Engineer: What is the target, and where does the binder sit?

Analyst: It is a DUF305 domain-containing protein from Oricola cellulosilytica, possibly just one domain. The site spans two helices and the loop between them. All structures and binding outcomes here come from computation, with nothing measured.

Engineer: The target sequence is: MMSGMASMMTGGGNMDMMGGNAGGMEAMAGSMPRPKGDQGPSSMAFSAANADMHRAMDFVYSGDADVDFARAMIAHHEGAIAMAKIALEHGADPEILELAANVVSAQGQEVEFMKAWLAKNGQ

The starting 64-residue minibinder is: MKKRKLTDAEILRVAEVLAEAVRNGDNPDYRRDLLSELERFIRRVGAPDAVKRALWALVEEVRA

The predicted pose of the binder on its target:
Amino acid sequence: MMSGMASMMTGGGNMDMMGGNAGGMEAMAGSMPRPKGDQGPSSMAFSAANADMHRAMDFVYSGDADVDFARAMIAHHEGAIAMAKIALEHGADPEILELAANVVSAQGQEVEFMKAWLAKNGQ
Amino acid sequence: MKKRKLTDAEILRVAEVLAEAVRNGDNPDYRRDLLSELERFIRRVGAPDAVKRALWALVEEVRA
């Protein structure tokens, strides 16, 4: 169930999923997003990384759950890595910086595994 | 709110996580990306010259 919103729509022959469309992402997919709050360099970078991740995750599923998982998780992890790099560039707290470095490392290794798996399986 | 300056030990700890990732990487593009992040981190942090030399020595060790 999508969090946040049951649709109040009554005219839906579209099998209203009670959560409606996700909202907001299609409006951002066509342009560089602006953050809703702070607009300094890190906030702009986080907003851009978020938009890029959502665009990359919005692909046509093949119906092969192994392939689709690998493709979706590559996109997800690349977004997380981008955000971790933003933290390494702009962050000041040593615990957050160390966490970010570990995200780059661990999720980077997983991305390499999934890319190799896809290539091995003709994708 | 102001954040305290990173200690030399904290800087080295972060750098070593990235360097270890370079050592363990098999894909040359992945290794170059990690190395770039390590270099960017070293350039942005404030550290005494001796610590910066140790950090750059670490970069050269893992570049090979």

What does the binder mutation Val17His do?

Analyst: Val17, in the binder's first helix, rests against target Ala101 and Asn102. The mutation is predicted to diminish binding, and no reliable pose emerges. A bulky polar ring may fit poorly in this particular arrangement of the helices.

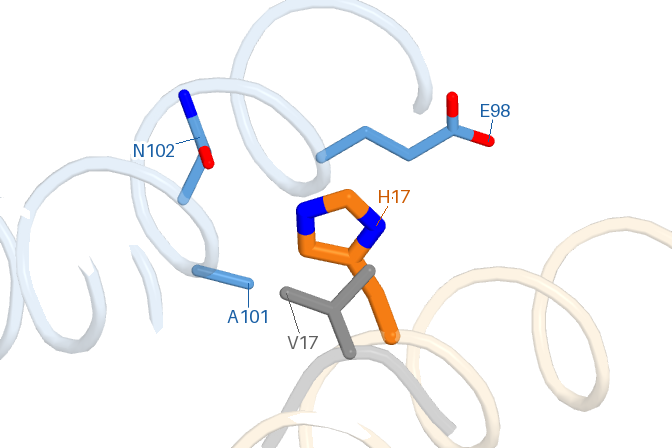
Val17His beside target Glu98, Ala101 and Asn102, with the old side chain gray, the new one orange and target residues blue. These views use one predicted model apiece and draw its polar contacts as dashes; some don't hold up in repeat predictions, and the text doesn't count them.

Engineer: What about Gly25Gln?

Analyst: Gly25, in the loop between the binder's helices, has no lasting target contact. The design scores level with the baseline, so glycine stays. Gln25 hydrogen-bonds to target Glu112, but binder Tyr30 loses contact with target Gly108, perhaps offsetting it.

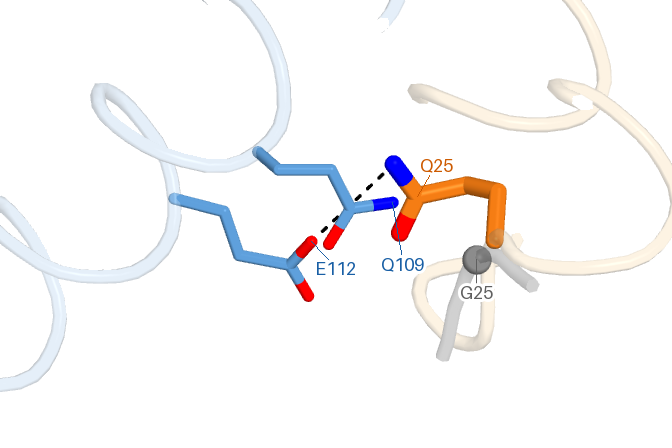
Gly25Gln with target Gln109 and Glu112.

Engineer: And Leu6Val, Ala21Phe and Glu37Tyr together?

Analyst: Leu6, in the binder's opening loop, lies against target Pro94 and Leu97. Ala21 in the first helix touches target Ser105, and Glu37 in the second touches target Lys85. This is a poorer predicted binder, with an uncertain placement. Shortening the leucine, adding aromatic bulk or removing the acid could each be responsible.

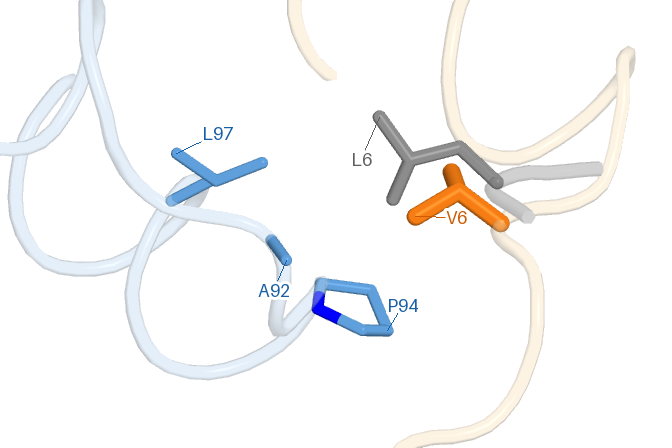
Leu6Val overlaid on the baseline pose, with target Ala92, Pro94 and Leu97.

Engineer: How do Arg4Leu, Leu6Phe and Phe41Arg fare?

Analyst: Arg4, also in the opening loop, grazes target Ala92 and Pro94, while Leu6 covers Pro94 and Leu97. Phe41, in the second helix, just reaches target Leu88 and Leu97. The result is a predicted loss without a dependable pose. Arginine may be unwelcome near those leucines, though the three effects cannot be separated.

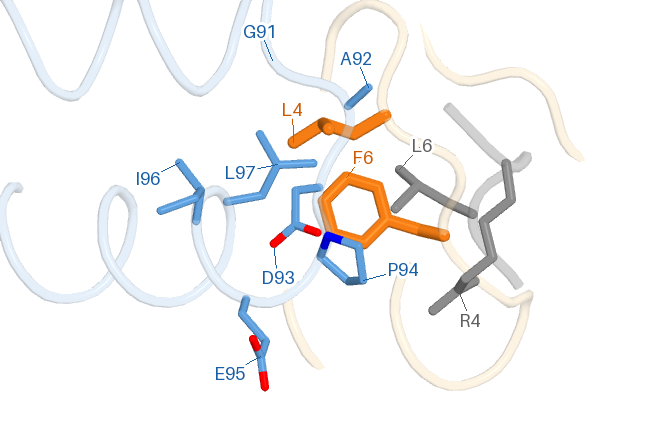
Leu6Phe and Arg4Leu overlaid on the baseline pose, with target Gly91 through Leu97.

Engineer: What happens with Glu37Asp?

Analyst: Glu37 leans on target Lys85. Predicted binding is essentially unchanged, and glutamate remains. Asp37 keeps that contact and forms a salt bridge with the lysine, while binder Tyr30 adds packing on target Gln109. Either acid seems to suit this positive neighbor.

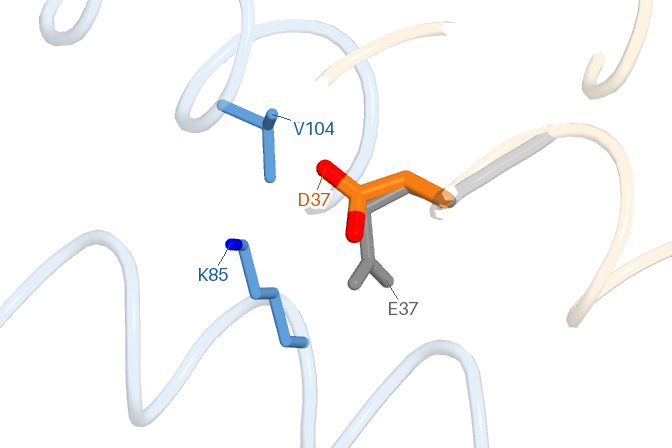
Glu37Asp with target Lys85 and Val104, the old binder overlaid on the new pose.

Engineer: What about Leu6Lys?

Analyst: Leu6 sits on the nonpolar side chains of target Pro94 and Leu97. The design underperforms in silico and has no well-defined pose. A charge probably suits this patch poorly. The designs with valine and phenylalanine here also score lower, hinting that shape matters too, but they carry other mutations.

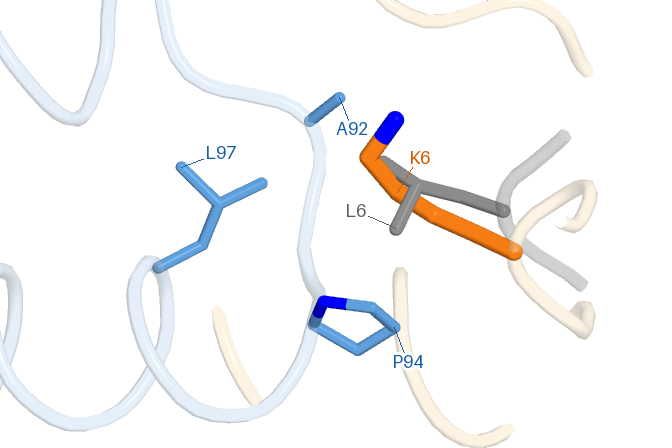
Leu6Lys with target Ala92, Pro94 and Leu97.

Engineer: And Val14Asn?

Analyst: Val14, in the first helix, meets target Leu97. Asparagine scores below the baseline, leaving the binder's position unresolved. Its amide is similar in size to valine but needs hydrogen-bond partners, which a leucine side chain cannot supply, so the likely cost is a lost hydrophobic fit.

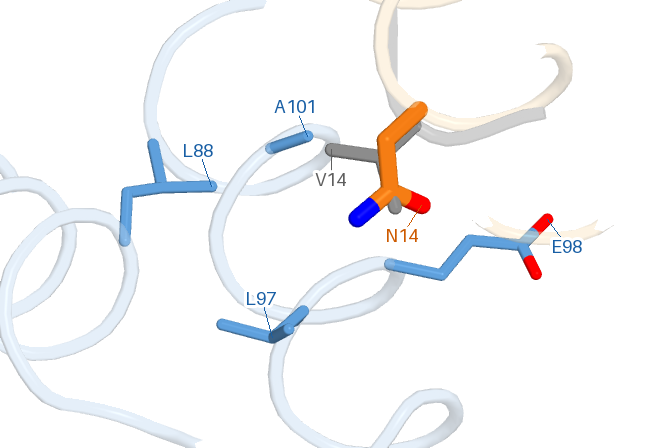
Val14Asn overlaid on the baseline pose, with target Leu88, Leu97, Glu98 and Ala101.

Engineer: What does Arg4Phe do?

Analyst: Arg4 only brushes target Ala92 and Pro94. There is no clear predicted gain or loss, so arginine stays. Phe4 settles against target Gly91, Ala92 and Leu97, and binder Arg44 gains packing and a backbone hydrogen bond with target His90. The contacts do not explain why these additions bring no benefit.

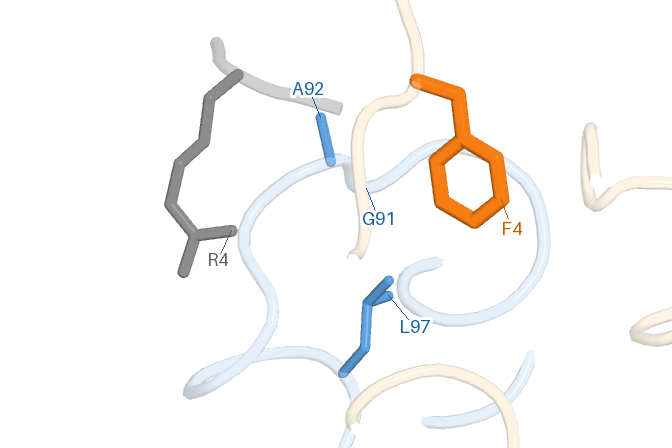
Arg4Phe with target Gly91, Ala92 and Leu97, the old binder overlaid on the new pose.

Engineer: How about Glu37Arg?

Analyst: Glu37 places a negative charge by target Lys85. Arginine is predicted to diminish binding, and yields no trustworthy pose. Repulsion between the two positive side chains is a plausible cause, consistent with aspartate being tolerated.

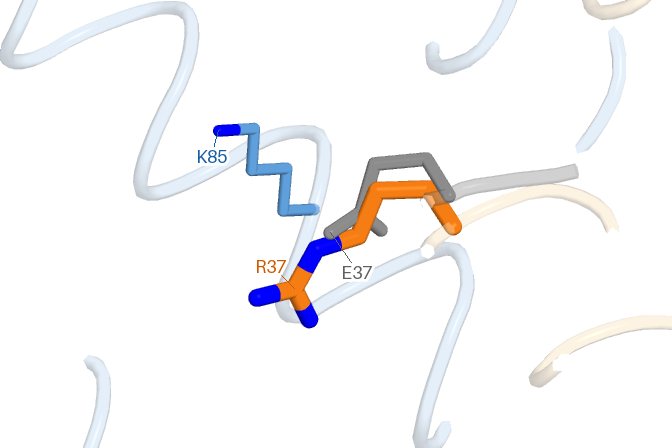
Glu37Arg with target Lys85.

Engineer: And Val14Lys with Ala21Met?

Analyst: Val14 contacts target Leu97, and Ala21 contacts target Ser105. The pair makes a poorer predicted binder whose placement is unclear. Lysine against leucine is suspect, given the asparagine result, but methionine may contribute.

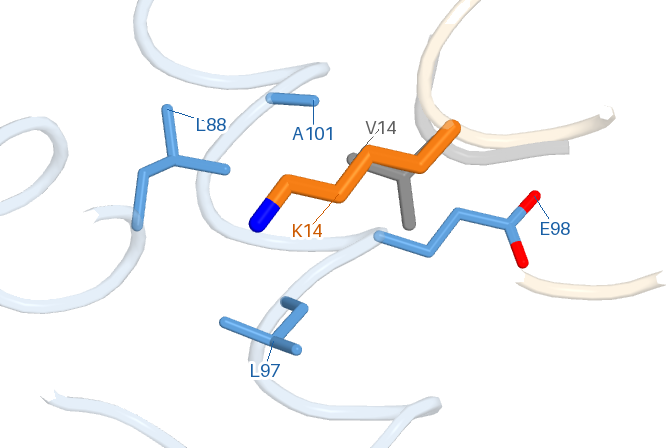
Val14Lys overlaid on the baseline pose, with target Leu88, Leu97, Glu98 and Ala101.

Engineer: What does Tyr30Val do?

Analyst: Tyr30, in the second helix, hydrogen-bonds to the backbone of target Ser105 and Gln109 and lies over Gly108 and Glu112. Valine outperforms it in silico, and this design becomes the baseline. Val30 packs against Gly108, Gln109 and Glu112, and binder Leu34 now reaches target Val104 and Ser105. The smaller side chain may let this helix seat more closely, outweighing the lost hydrogen bonds. Elsewhere, binder Val17 loses target Asn102, binder Ala21 loosens from Ser105, and binder Asp29 ends up near the like-charged Glu112.

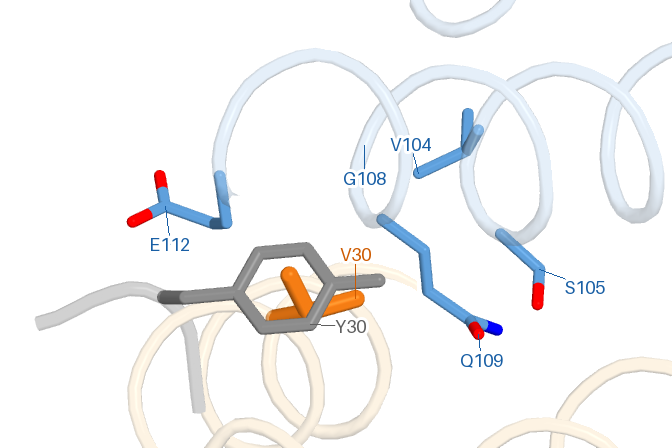
Tyr30Val with target Val104, Ser105, Gly108, Gln109 and Glu112.

Engineer: What about Val14Met, Val17Ile and Leu18Ile?

Analyst: All three are in the first helix. Val14 touches target Leu97, Val17 now touches Glu98, and Leu18 touches Leu88 and Ala101. The design scores far below the baseline, with no credible pose. All the replacements are hydrophobic, which suggests that shape matters on this face, though no single mutation can be blamed.

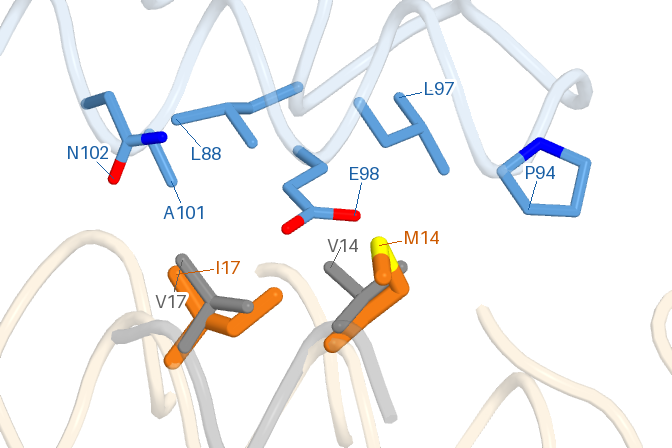
Val14Met and Val17Ile with target Leu88, Pro94, Leu97, Glu98, Ala101 and Asn102.

Engineer: And Val14Leu with Glu37Met?

Analyst: Val14 rests on target Leu97, and Glu37 on target Lys85. This is a large predicted loss, and the pose is again uncertain. Leucine may crowd a space that fits valine, while methionine removes the charge complementing Lys85. Either or both could matter.

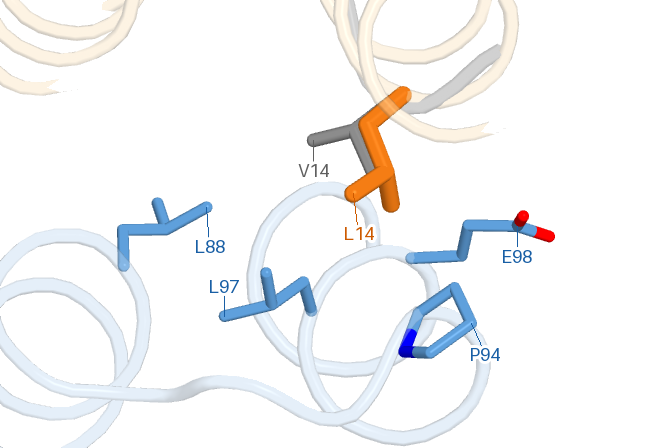
Val14Leu overlaid on the baseline pose, with target Leu88, Pro94, Leu97 and Glu98.

Engineer: How does Val17Thr fare?

Analyst: Val17 presents a nonpolar side chain to target Glu98. The mutation is predicted to boost binding and is carried forward. Thr17 keeps the packing and adds a hydrogen bond to Glu98, probably because it offers a hydroxyl within nearly the same shape. Binder Val14 also gains contact with target Pro94, and binder Glu37 with target Leu88.

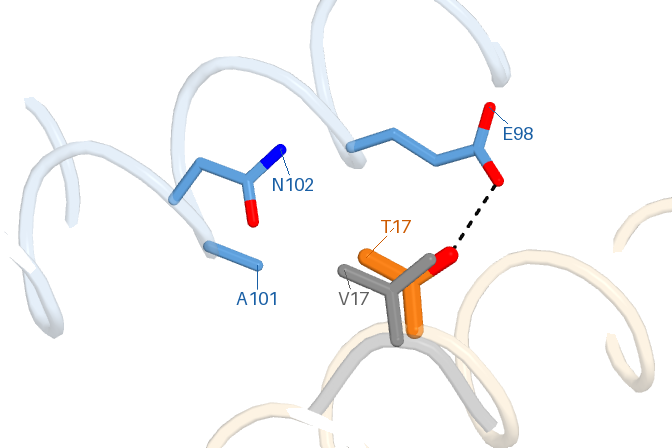
Val17Thr with target Glu98, Ala101 and Asn102.

Engineer: What about Ala21Leu?

Analyst: Ala21 now scarcely reaches target Ser105. Leucine gives a much better predicted binder and joins the baseline. It spans target Ala101, Asn102 and Ser105, although binder Leu18 loses contact with target Leu88. It seems to fill space that alanine leaves over these small residues. Phenylalanine and methionine appear here only in combinations on the starting design, so their own merit is unknown.

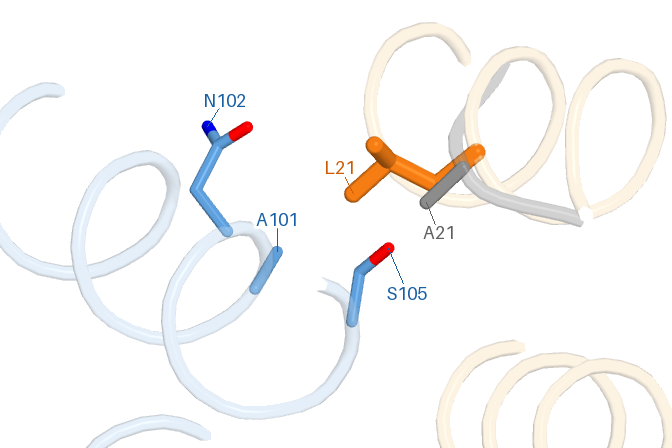
Ala21Leu with target Ala101, Asn102 and Ser105.

Engineer: And Thr17His with Gly25Gln?

Analyst: Thr17 packs against and hydrogen-bonds to target Glu98, while Gly25 has no persistent partner. The pair scores above the baseline, and both are kept. His17 lies against Glu98 and hydrogen-bonds to target Asn102. Gln25 hydrogen-bonds to target Ser105 and touches Gln109. Binder Leu21 gives up Asn102, and binder Val30 gives up Gln109.

In the starting design, histidine alone is a predicted loss and glutamine alone is neutral. The intervening mutations may position them better, or they may work together, so neither gets sole credit.

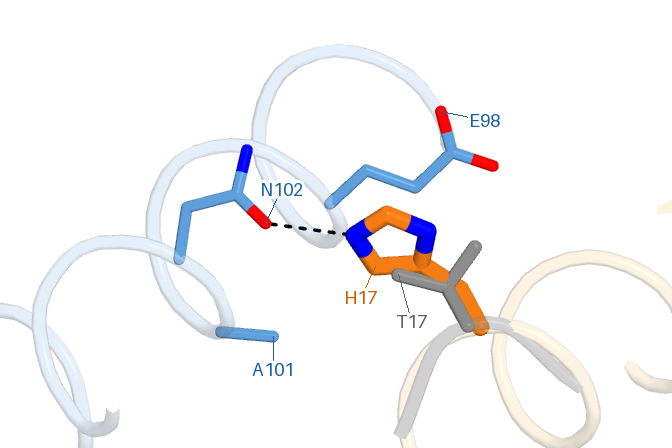
Thr17His with target Glu98, Ala101 and Asn102.

Engineer: What do Lys3Gly, Asn27Val and Asp29Ser do?

Analyst: Lys3, in the opening loop, has no stable target contact in this baseline. Asn27, in the connecting loop, touches target Glu112, and Asp29, in the second helix, sits near that same acid. The combination is a predicted gain and becomes the baseline. Gly3 stays free of the target, Val27 packs against Gln109 and Glu112, and Ser29 just grazes Glu112. Binder Lys2 gains a salt bridge with target Asp38, and binder Gln25 a hydrogen bond to the Ser105 backbone. Relieved repulsion and added packing are plausible reasons, but their shares are unknown.

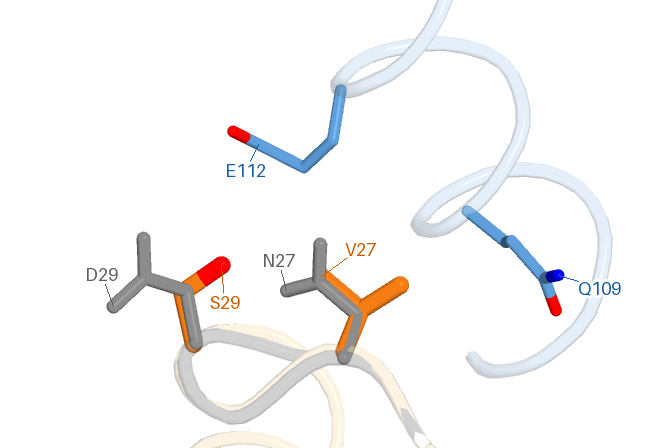
Asn27Val and Asp29Ser with target Gln109 and Glu112.

Engineer: Which design is best overall?

Analyst: That last one. It scores far above the start and has a confidently predicted interface. It carries Lys3Gly, Val17His, Ala21Leu, Gly25Gln, Asn27Val, Asp29Ser and Tyr30Val.

Its sequence is: MKGRKLTDAEILRVAEHLAELVRNQDVPSVRRDLLSELERFIRRVGAPDAVKRALWALVEEVRA

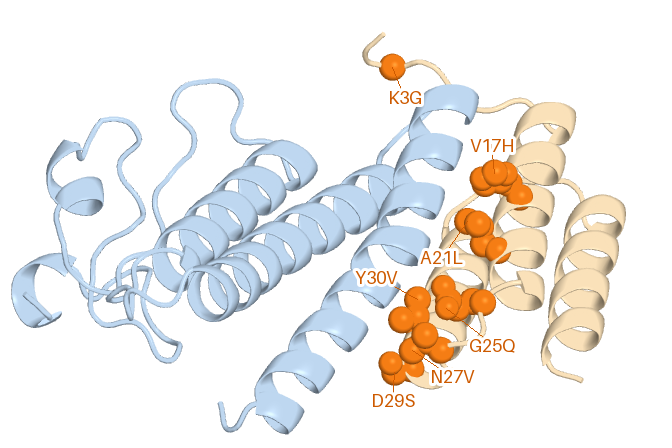
The final complex, with the target pale blue, the binder pale orange and side chains that differ from the start as orange spheres.

Engineer: What does this target want from a binder?

Analyst: The predictions favor a closely fitted hydrophobic strip. Binder Leu6 and Val14 cover the patch around target Leu97, Leu18 and Leu21 cover Ala101, and Leu34 meets Val104 and Ser105. Leucine at binder position 21 brings the largest predicted gain, and compact valine is preferred to tyrosine at 30, over target Gly108.

Along the edges, they favor matching polar groups: an acid at binder position 37 near target Lys85 and, depending on the surrounding residues, hydrogen bonders at 17 and 25 facing target Glu98, Asn102 and Ser105. Binder Arg13, Asp33 and Arg40 form modelled salt bridges with target Glu98, Lys85 and Glu89 respectively, and Arg44 hydrogen-bonds to target backbone, though none is tested by mutation.

The predictions argue against lysine at binder position 6, polar replacements at 14 and a positive charge at 37. More tentatively, they disfavor reshaping the hydrophobic side chains at 6, 14 and 18, or leaving an acid at 29 beside target Glu112.